Biochemist: The target is a DUF424 family protein from Archaea.

Target sequence: MFIRLASGVKNRSTNLCTSSDLMIMTKIHTSGSETILAACDSELLGKTLEEGDICISVNSTFFGETEVTEDEFRGMLACATSANIVGEKAVNIAIELNCIHPDAVMRILGVPYAMFFNMG

Starting minibinder: QYYNYLPGSINFRPAEARLRELADEVERLVERGEPVSDERLRELIVLANYLMQQMPGLGFRALEIARRAARQQ

Modelled complex:
Amino acid sequence: MFIRLASGVKNRSTNLCTSSDLMIMTKIHTSGSETILAACDSELLGKTLEEGDICISVNSTFFGETEVTEDEFRGMLACATSANIVGEKAVNIAIELNCIHPDAVMRILGVPYAMFFNMG
Amino acid sequence: QYYNYLPGSINFRPAEARLRELADEVERLVERGEPVSDERLRELIVLANYLMQQMPGLGFRALEIARRAARQQ
């Protein structure tokens, strides 16, 4: 599980990256004792989703510091106390981990948006 | 235990004004040791997350208040 440090090209195939392997943009925001994991499907970065009274800008300053694999994202979700998640792939992973109930997913132009807050 | 649910009854258009009002109301309840309804707490968390990008100061303040309210209960 130490593959992330070996992000070089062709490095022992243990970190063989394709576009399908790096799929989730992530960023951790901290203020005081509160943290939030912001995440989106990588292809959504830069888009604005607006429907009715709801508008979500999927910009890199909030959602995108580090692009990760699905397995890496699962690890980040397991440690997160709060999360703000956009996109079919990212939200489905959170549902698989029982961080998000499917009934709690909002859709904006068909794109799922969800959040959780772990009380401890 | 997670607060996550569809915010179908939440009014997003005046979201900043609503979040400020709600944060102030919940904070007053917490300071008095009074219970905060699950509905109110969920609305606070949803609006805080919705506005976090545009207004991180208000968003994080609201999450801190939500954490205090949740621990009281």
């Amino acid at each position: 599980m130490f593959i992330r440090l070996a992000s070089g090209v062709k490095n022992r195939s243990t970190n063989l990256c394709t576009s399908s392997d790096l799929m989730i943009m992530t960023k951790i925001h901290t203020s005081g004792s509160e943290t939030i994991l912001a995440a989106c499907d990588s292809e959504l970065l830069g888009k604005t989703l607006e429907e009715g009274d709801i508008c979500i800008s999927v910009n890199s300053t909030f959602f995108g510091e580090t692009e990760v694999t699905e397995d890496e994202f699962r690890g980040m979700l397991a440690c997160a106390t709060s999360a703000n998640i956009v996109g079919e792939k990212a939200v489905n992973i959170a549902i698989e981990l029982n961080c998000i109930h499917p009934d709690a997913v909002m859709r904006i132009l068909g794109v799922p948006y969800a959040m959780f807050f772990n009380m401890g | 235990q997670y607060y996550n649910y569809l915010p179908g009854s939440i009014n997003f258009r005046p979201a900043e004004a609503r979040l400020r009002e709600l944060a102030d109301e919940v904070e007053r309840l917490v300071e008095r040791g009074e219970p905060v309804s699950d509905e109110r707490l969920r609305e606070l968390i949803v609006l805080a997350n919705y506005l976090m990008q545009q207004m991180p100061g208000l968003g994080f303040r609201a999450l801190e208040i939500a954490r205090r309210a949740a621990r009281q209960q």

Structural biologist: Every structure and outcome here is predicted by a model, and none is measured.

Biochemist: What happens with isoleucine in place of the binder's Val46, which rests against the target's Met115 from helix 2?

Structural biologist: The variant is a poorer predicted binder than the starting design, which remains our reference, the best so far. Isoleucine still touches Met115, so the contacts don't explain the drop.

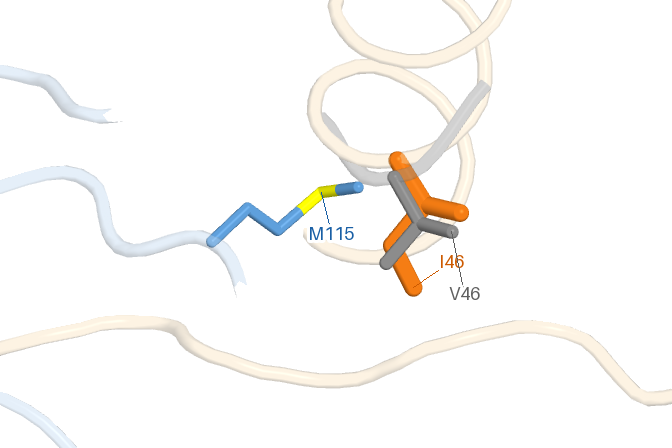
Isoleucine in place of Val46 beside Met115, with the old side chain gray, the new one orange and the target's residues blue. Throughout, dashed lines are the polar contacts of just the one model drawn; the discussion ignores those that don't recur across predictions.

Biochemist: Next come glutamate in place of Tyr50 and lysine in place of Arg67. Tyr50 lies against the target's Ile54 and Ile56 and hydrogen-bonds to its Cys55 backbone. Arg67, in helix 3, forms a salt bridge with the target's Glu34, touches Phe117 and hydrogen-bonds to the Asn118 backbone.

Structural biologist: Predicted binding is greatly reduced, and the model cannot place the binder reliably. Glutamate may suit those isoleucines poorly, and lysine offers fewer hydrogen bonds than arginine. Either could be responsible.

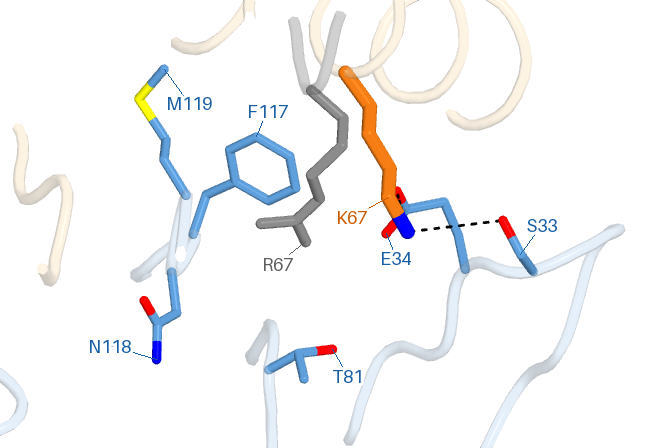
Lysine in place of Arg67, near the target's Glu34, Phe117 and Asn118.

Biochemist: What about alanine in place of Val46, with lysine in place of Leu63, which sits against the target's Glu34 and Phe117?

Structural biologist: This one is expected to be a much weaker binder. Alanine loses Met115. Lysine keeps both neighbors and adds the target's Ile36 and a hydrogen bond to Ser82, while the binder's Phe12 loses some packing. Lost hydrophobic contact or a partly buried charge could outweigh the gains.

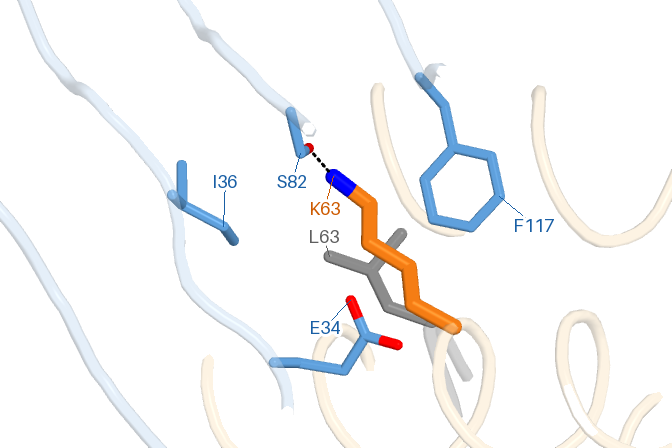
Lysine in place of Leu63, among the target's Glu34, Ile36, Ser82 and Phe117.

Biochemist: And phenylalanine in place of Leu63, with aspartate in place of Ala66? Both original residues touch the target's Phe117.

Structural biologist: It is far less likely to bind, by the model, and no dependable arrangement emerges. The larger ring may crowd the site, or the carboxylate may be poorly tolerated beside Phe117.

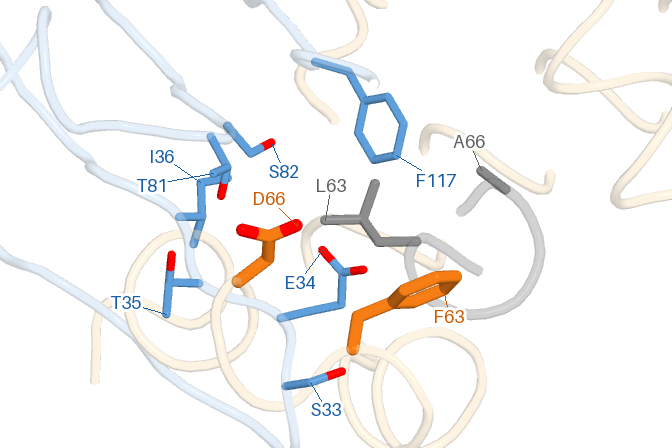
Phenylalanine in place of Leu63 and aspartate in place of Ala66, laid onto the earlier pose near the target's Glu34 and Phe117.

Biochemist: Take histidine in place of Tyr3 and methionine in place of Asn49. Tyr3, in the opening loop, pairs its backbone with the target's Phe117 and touches Met119. Asn49, in helix 2, touches the target's Met115 and hydrogen-bonds through its backbone to Asn84.

Structural biologist: Predicted binding is essentially unchanged, so the reference stays. Histidine preserves the tyrosine's contacts, and methionine adds the target's Ile36 and Ala83. Both hydrogen bonds survive, probably because they use the binder's backbone.

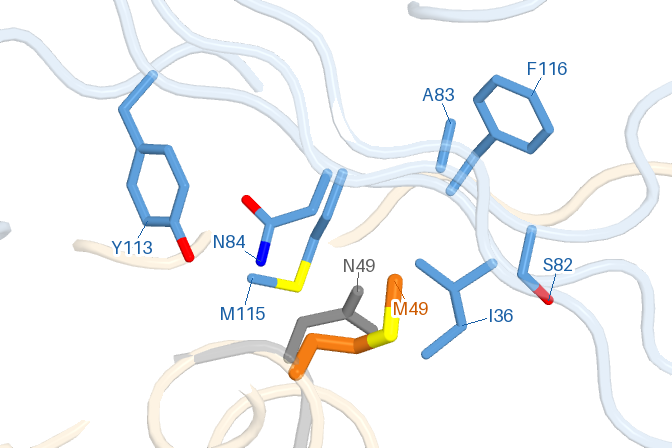
Methionine in place of Asn49, near the target's Ile36, Ala83, Asn84 and Met115.

Biochemist: How does methionine in place of Gln54, which has no stable target contact, fare alongside glutamate in place of Arg67, the partner of the target's Glu34?

Structural biologist: The result is a far poorer predicted binder, with an uncertain position on the target. Repulsion between the two glutamates is plausible, though methionine's share is unknown.

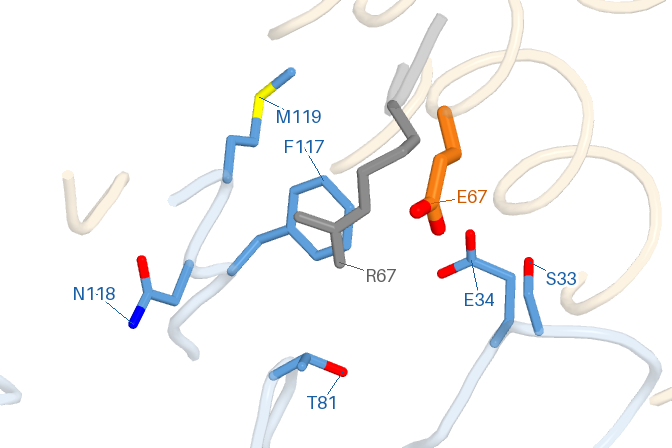
Glutamate in place of Arg67, near the target's Glu34, Phe117 and Asn118.

Biochemist: Suppose we have valine in place of Leu6, which only grazes the target's Ala104, and glycine in place of Tyr50, which covers its Ile54 and Ile56.

Structural biologist: Predicted binding is reduced. Neither new residue holds a contact, and the binder's Phe12 and Arg13 lose the target's Asp53, salt bridge included. I suspect the missing ring, and glycine also tends to destabilize helices, but the replacements aren't separated.

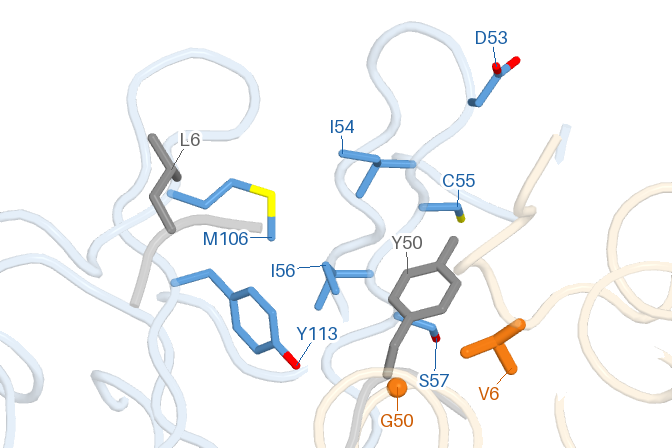
Glycine in place of Tyr50 and valine in place of Leu6, with the target's Asp53, Ile54, Ile56 and Met106.

Biochemist: What of isoleucine in place of Leu63 with lysine in place of Arg67, where both originals contact the target's Glu34 and Phe117?

Structural biologist: A much weaker binder is expected, and its placement is unreliable. These replacements preserve hydrophobicity and charge, so exact shape may matter at one or both positions.

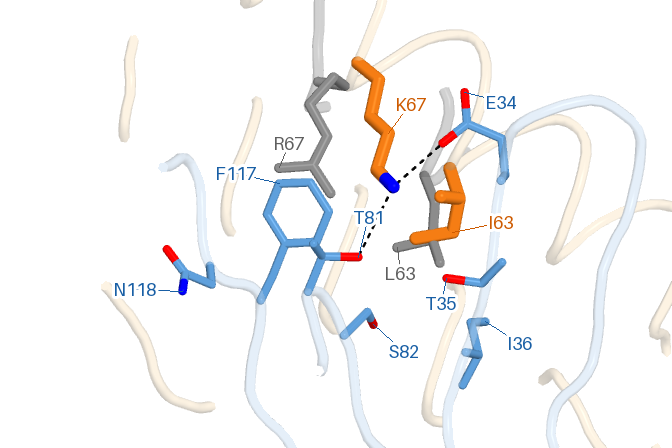
Lysine in place of Arg67 and isoleucine in place of Leu63, near the target's Glu34, Ile36 and Phe117.

Biochemist: Now lysine in place of Arg67 comes with leucine in place of Phe12, a loop residue lying against the target's Asp53, Ile54 and Met106.

Structural biologist: By the model, it is much less likely to bind, and no trustworthy complex forms. Lysine recurs in several large drops, suggesting that positive charge cannot substitute for arginine's guanidinium group, although it always has an accompanying replacement.

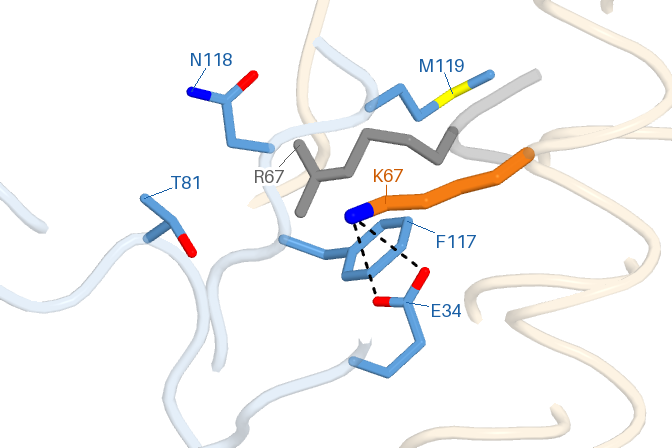
Lysine in place of Arg67, with the target's Glu34, Thr81, Phe117 and Asn118.

Biochemist: Consider asparagine in place of Phe60 alone. That helix 3 ring spans the target's His29, Thr30, Ser31, Glu34 and Ile36.

Structural biologist: Predicted binding is sharply reduced, and the model settles on no convincing pose. A polar amide probably suits this patch poorly, and asparagine is also a weak helix former.

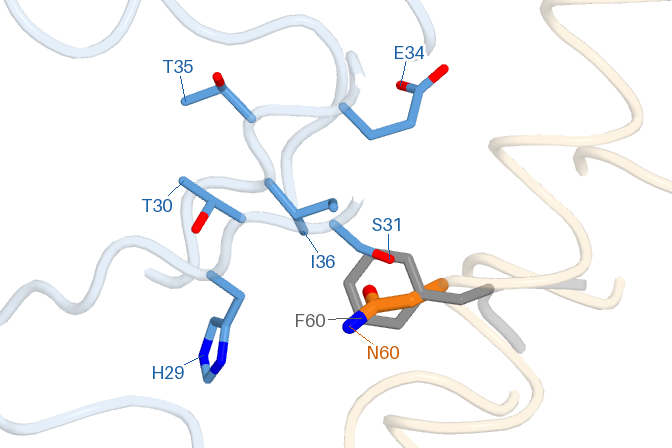
Asparagine in place of Phe60, near the target's His29, Ser31 and Ile36.

Biochemist: And glutamine in place of Met52, which leans on the target's Phe62 from helix 2?

Structural biologist: That is expected to be a weaker binder. Glutamine keeps Phe62 and reaches the target's Ile36, while the binder's Leu63 slips off Glu34. Those hydrophobic neighbors probably favor methionine over an amide that needs hydrogen-bond partners.

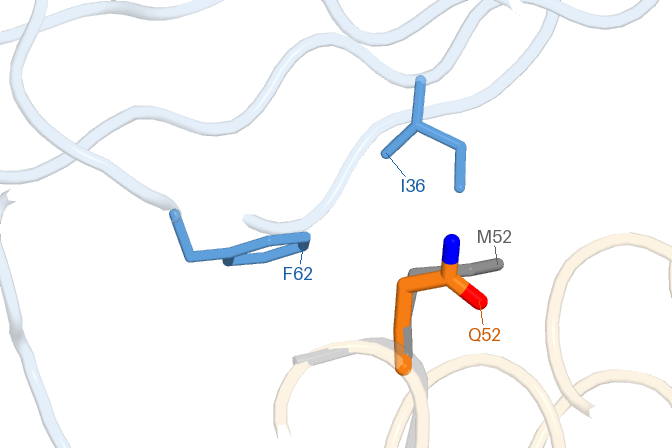
Glutamine in place of Met52, beside the target's Ile36 and Phe62.

Biochemist: What does leucine in place of Asn49 do, at the position touching the target's Met115 and Asn84?

Structural biologist: Predicted binding is improved, and this variant becomes the reference. Leucine retains Met115 and the backbone hydrogen bond to Asn84, and adds the target's Ile36 and Ser82, though the binder's Ala70 loses Met119. The earlier methionine variant brought no gain, so leucine's branched shape may matter beyond hydrophobicity, although methionine came with another replacement.

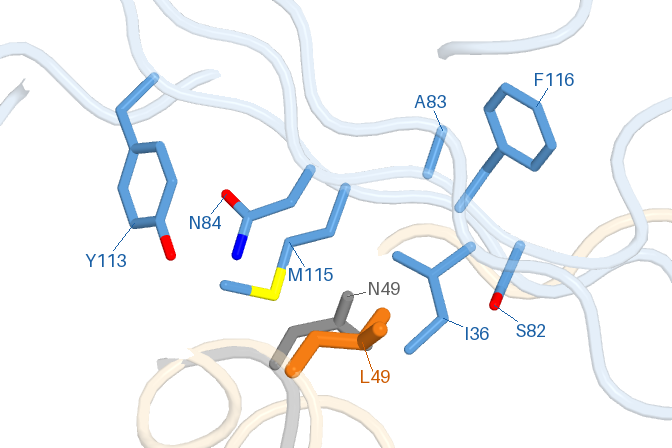
Leucine in place of Asn49, among the target's Ile36, Ser82, Asn84 and Met115.

Biochemist: With Leu49 carried forward, what about asparagine in place of Ser9, a loop residue with no lasting target contact?

Structural biologist: It is about as likely to bind, by the model, and isn't kept. Asparagine makes no lasting contact either, which probably explains the indifference despite small shifts elsewhere.

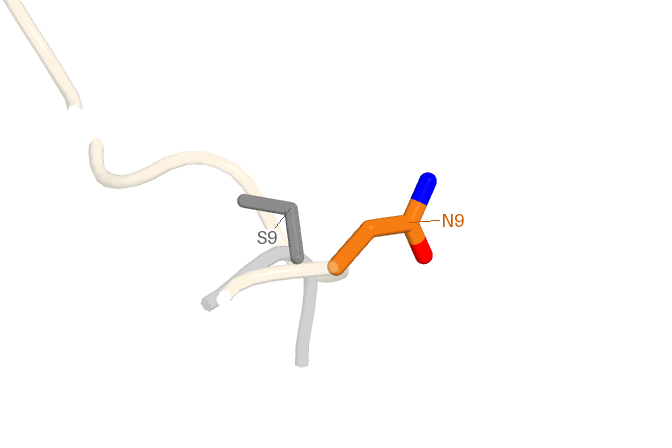
Asparagine in place of Ser9, with no target residue close enough to draw.

Biochemist: Next are leucine in place of Gln53 and histidine in place of Arg67. Gln53, in helix 2, hydrogen-bonds to the target's Asn59 and Ser57 backbone and touches Phe62. Arg67 now bonds to the target's Thr81 backbone as well as Glu34 and Asn118.

Structural biologist: This is a much poorer predicted binder. Leucine keeps only Phe62. Histidine touches Phe117 and hydrogen-bonds to Glu34, but lacks the salt bridge and both bonds to the backbone. Polar losses at either position could account for it.

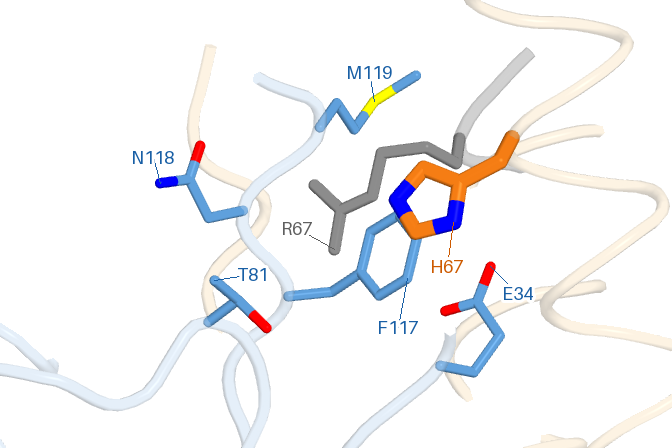
Histidine in place of Arg67, near the target's Glu34, Thr81, Phe117 and Asn118.

Biochemist: How about glutamate in place of Tyr5, which just brushes the target's Ala104, and phenylalanine in place of Gln53, the link to its Ser57 and Asn59?

Structural biologist: The model makes it less likely to bind. Glutamate holds no contact, and phenylalanine lies against the target's Asn59, Thr61 and Phe62 without hydrogen bonds. That packing may not repay the lost bonds, or the loop replacement may be costly.

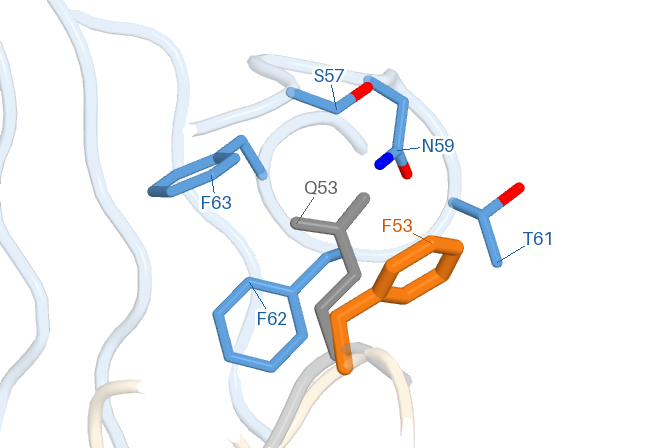
Phenylalanine in place of Gln53, near the target's Asn59, Thr61 and Phe62.

Biochemist: And valine in place of Phe60, whose ring spreads from the target's His29 to Ile36?

Structural biologist: Predicted binding is about unchanged, and the reference stands. Valine only skims the target's Ser31 and Ile36, while the binder's Glu64 gains a hydrogen bond to Ser31 and its Gln53 loses the one to Asn59. Set beside asparagine, this suggests nonpolar character matters more than size, though the two were compared with different references.

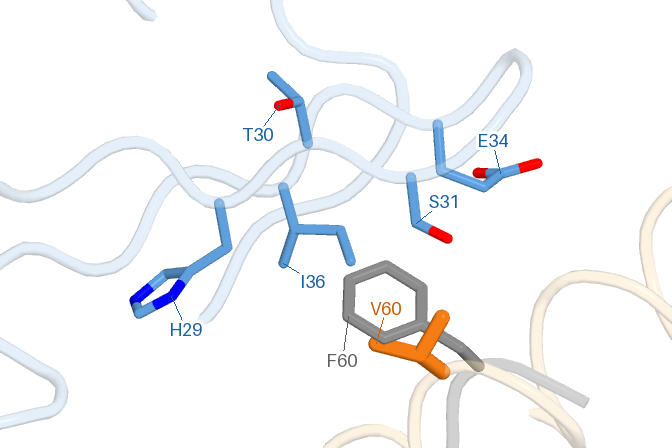
Valine in place of Phe60, near the target's His29, Ser31 and Ile36.

Biochemist: What about leucine in place of Gln1, whose backbone pairs with the target's Met119, and glutamine in place of Phe12, which touches its Asp53, Ile54 and Met106?

Structural biologist: It is a comparable predicted binder and isn't carried forward. Leucine lightly touches the target's Phe116 and Phe117, glutamine holds nothing, and the backbone pairing at binder positions 1 and 3 disappears. However, the binder's Leu6 picks up Met106 and its Ile10 picks up Ile54, so the loop may compensate by rearranging.

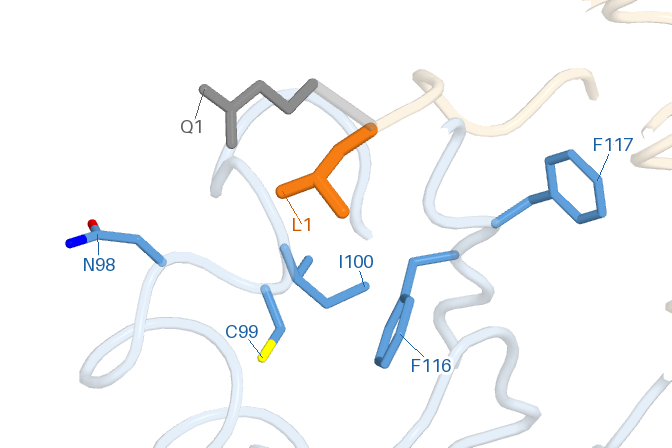
Leucine in place of Gln1, with the old binder laid onto the new pose near the target's Cys99, Phe116 and Phe117.

Biochemist: Take arginine in place of Leu6, with its faint contact to the target's Ala104, and proline in place of Gln53, which meets its Ser57, Asn59 and Phe62.

Structural biologist: This variant is expected to be a stronger binder and becomes the reference. Arginine has no stable target contact. Proline gives up Ser57 but sits against the target's Phe62 and Phe63, with a backbone hydrogen bond to Asn59. The binder's Arg71 also gains a hydrogen bond to the target's Ser33. Proline's compact ring may fit this aromatic patch better than leucine or phenylalanine did, but I can't credit either replacement alone.

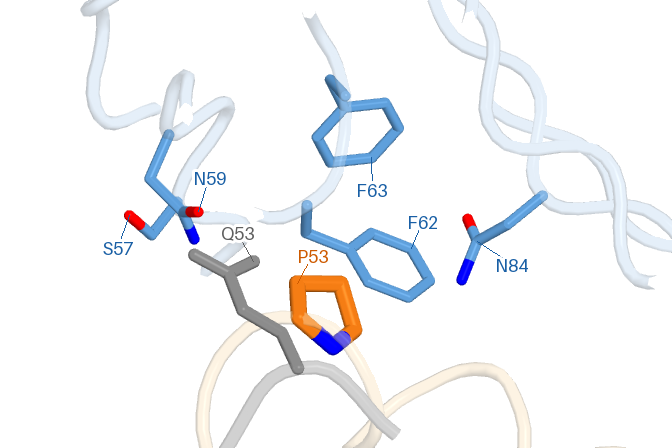
Proline in place of Gln53, near the target's Asn59, Phe62 and Phe63.

Biochemist: Which design is best overall?

Structural biologist: That one, carrying Arg6, Leu49 and Pro53. It is a far better predicted binder than the starting design, with a confidently modelled interface.

Final sequence: QYYNYRPGSINFRPAEARLRELADEVERLVERGEPVSDERLRELIVLALYLMPQMPGLGFRALEIARRAARQQ

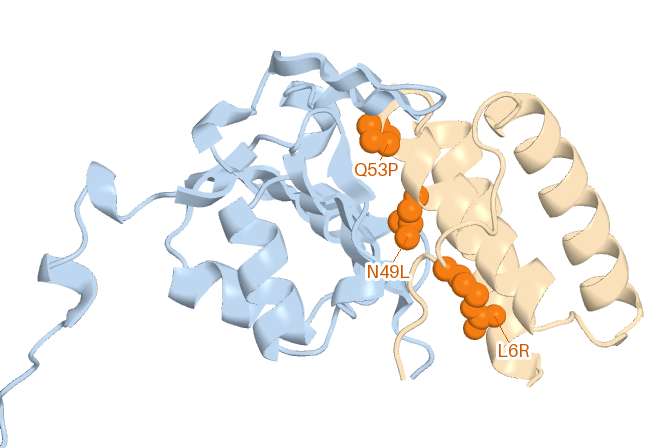
The final complex, with the target pale blue, the binder pale orange and side chains that differ from the start as orange spheres.

Biochemist: So what does this target want from a binder?

Structural biologist: The predictions favor a largely hydrophobic helix 2: valine at 46 and leucine at 49 against the target's Met115, tyrosine at 50 over its Ile54 and Ile56, and methionine at 52 beside its Phe62. Proline at 53 is favored in combination with arginine at 6.

On helix 3, they favor phenylalanine or valine at 60, leucine at 63 and alanine at 66 against the target's Phe117, and arginine at 67 to engage its Glu34 and nearby backbone. Every variant lacking that arginine is a much poorer predicted binder, though each carries a second replacement. The opening loop contributes backbone pairing and packing, but appears more tolerant at 1, 3, 9 and 12.

The predictions argue against isoleucine at 46, glutamine at 52 and asparagine at 60. Less certainly, since the evidence comes from paired replacements, they discourage removing the ring at 50 or putting charges at 50, 63 or 66.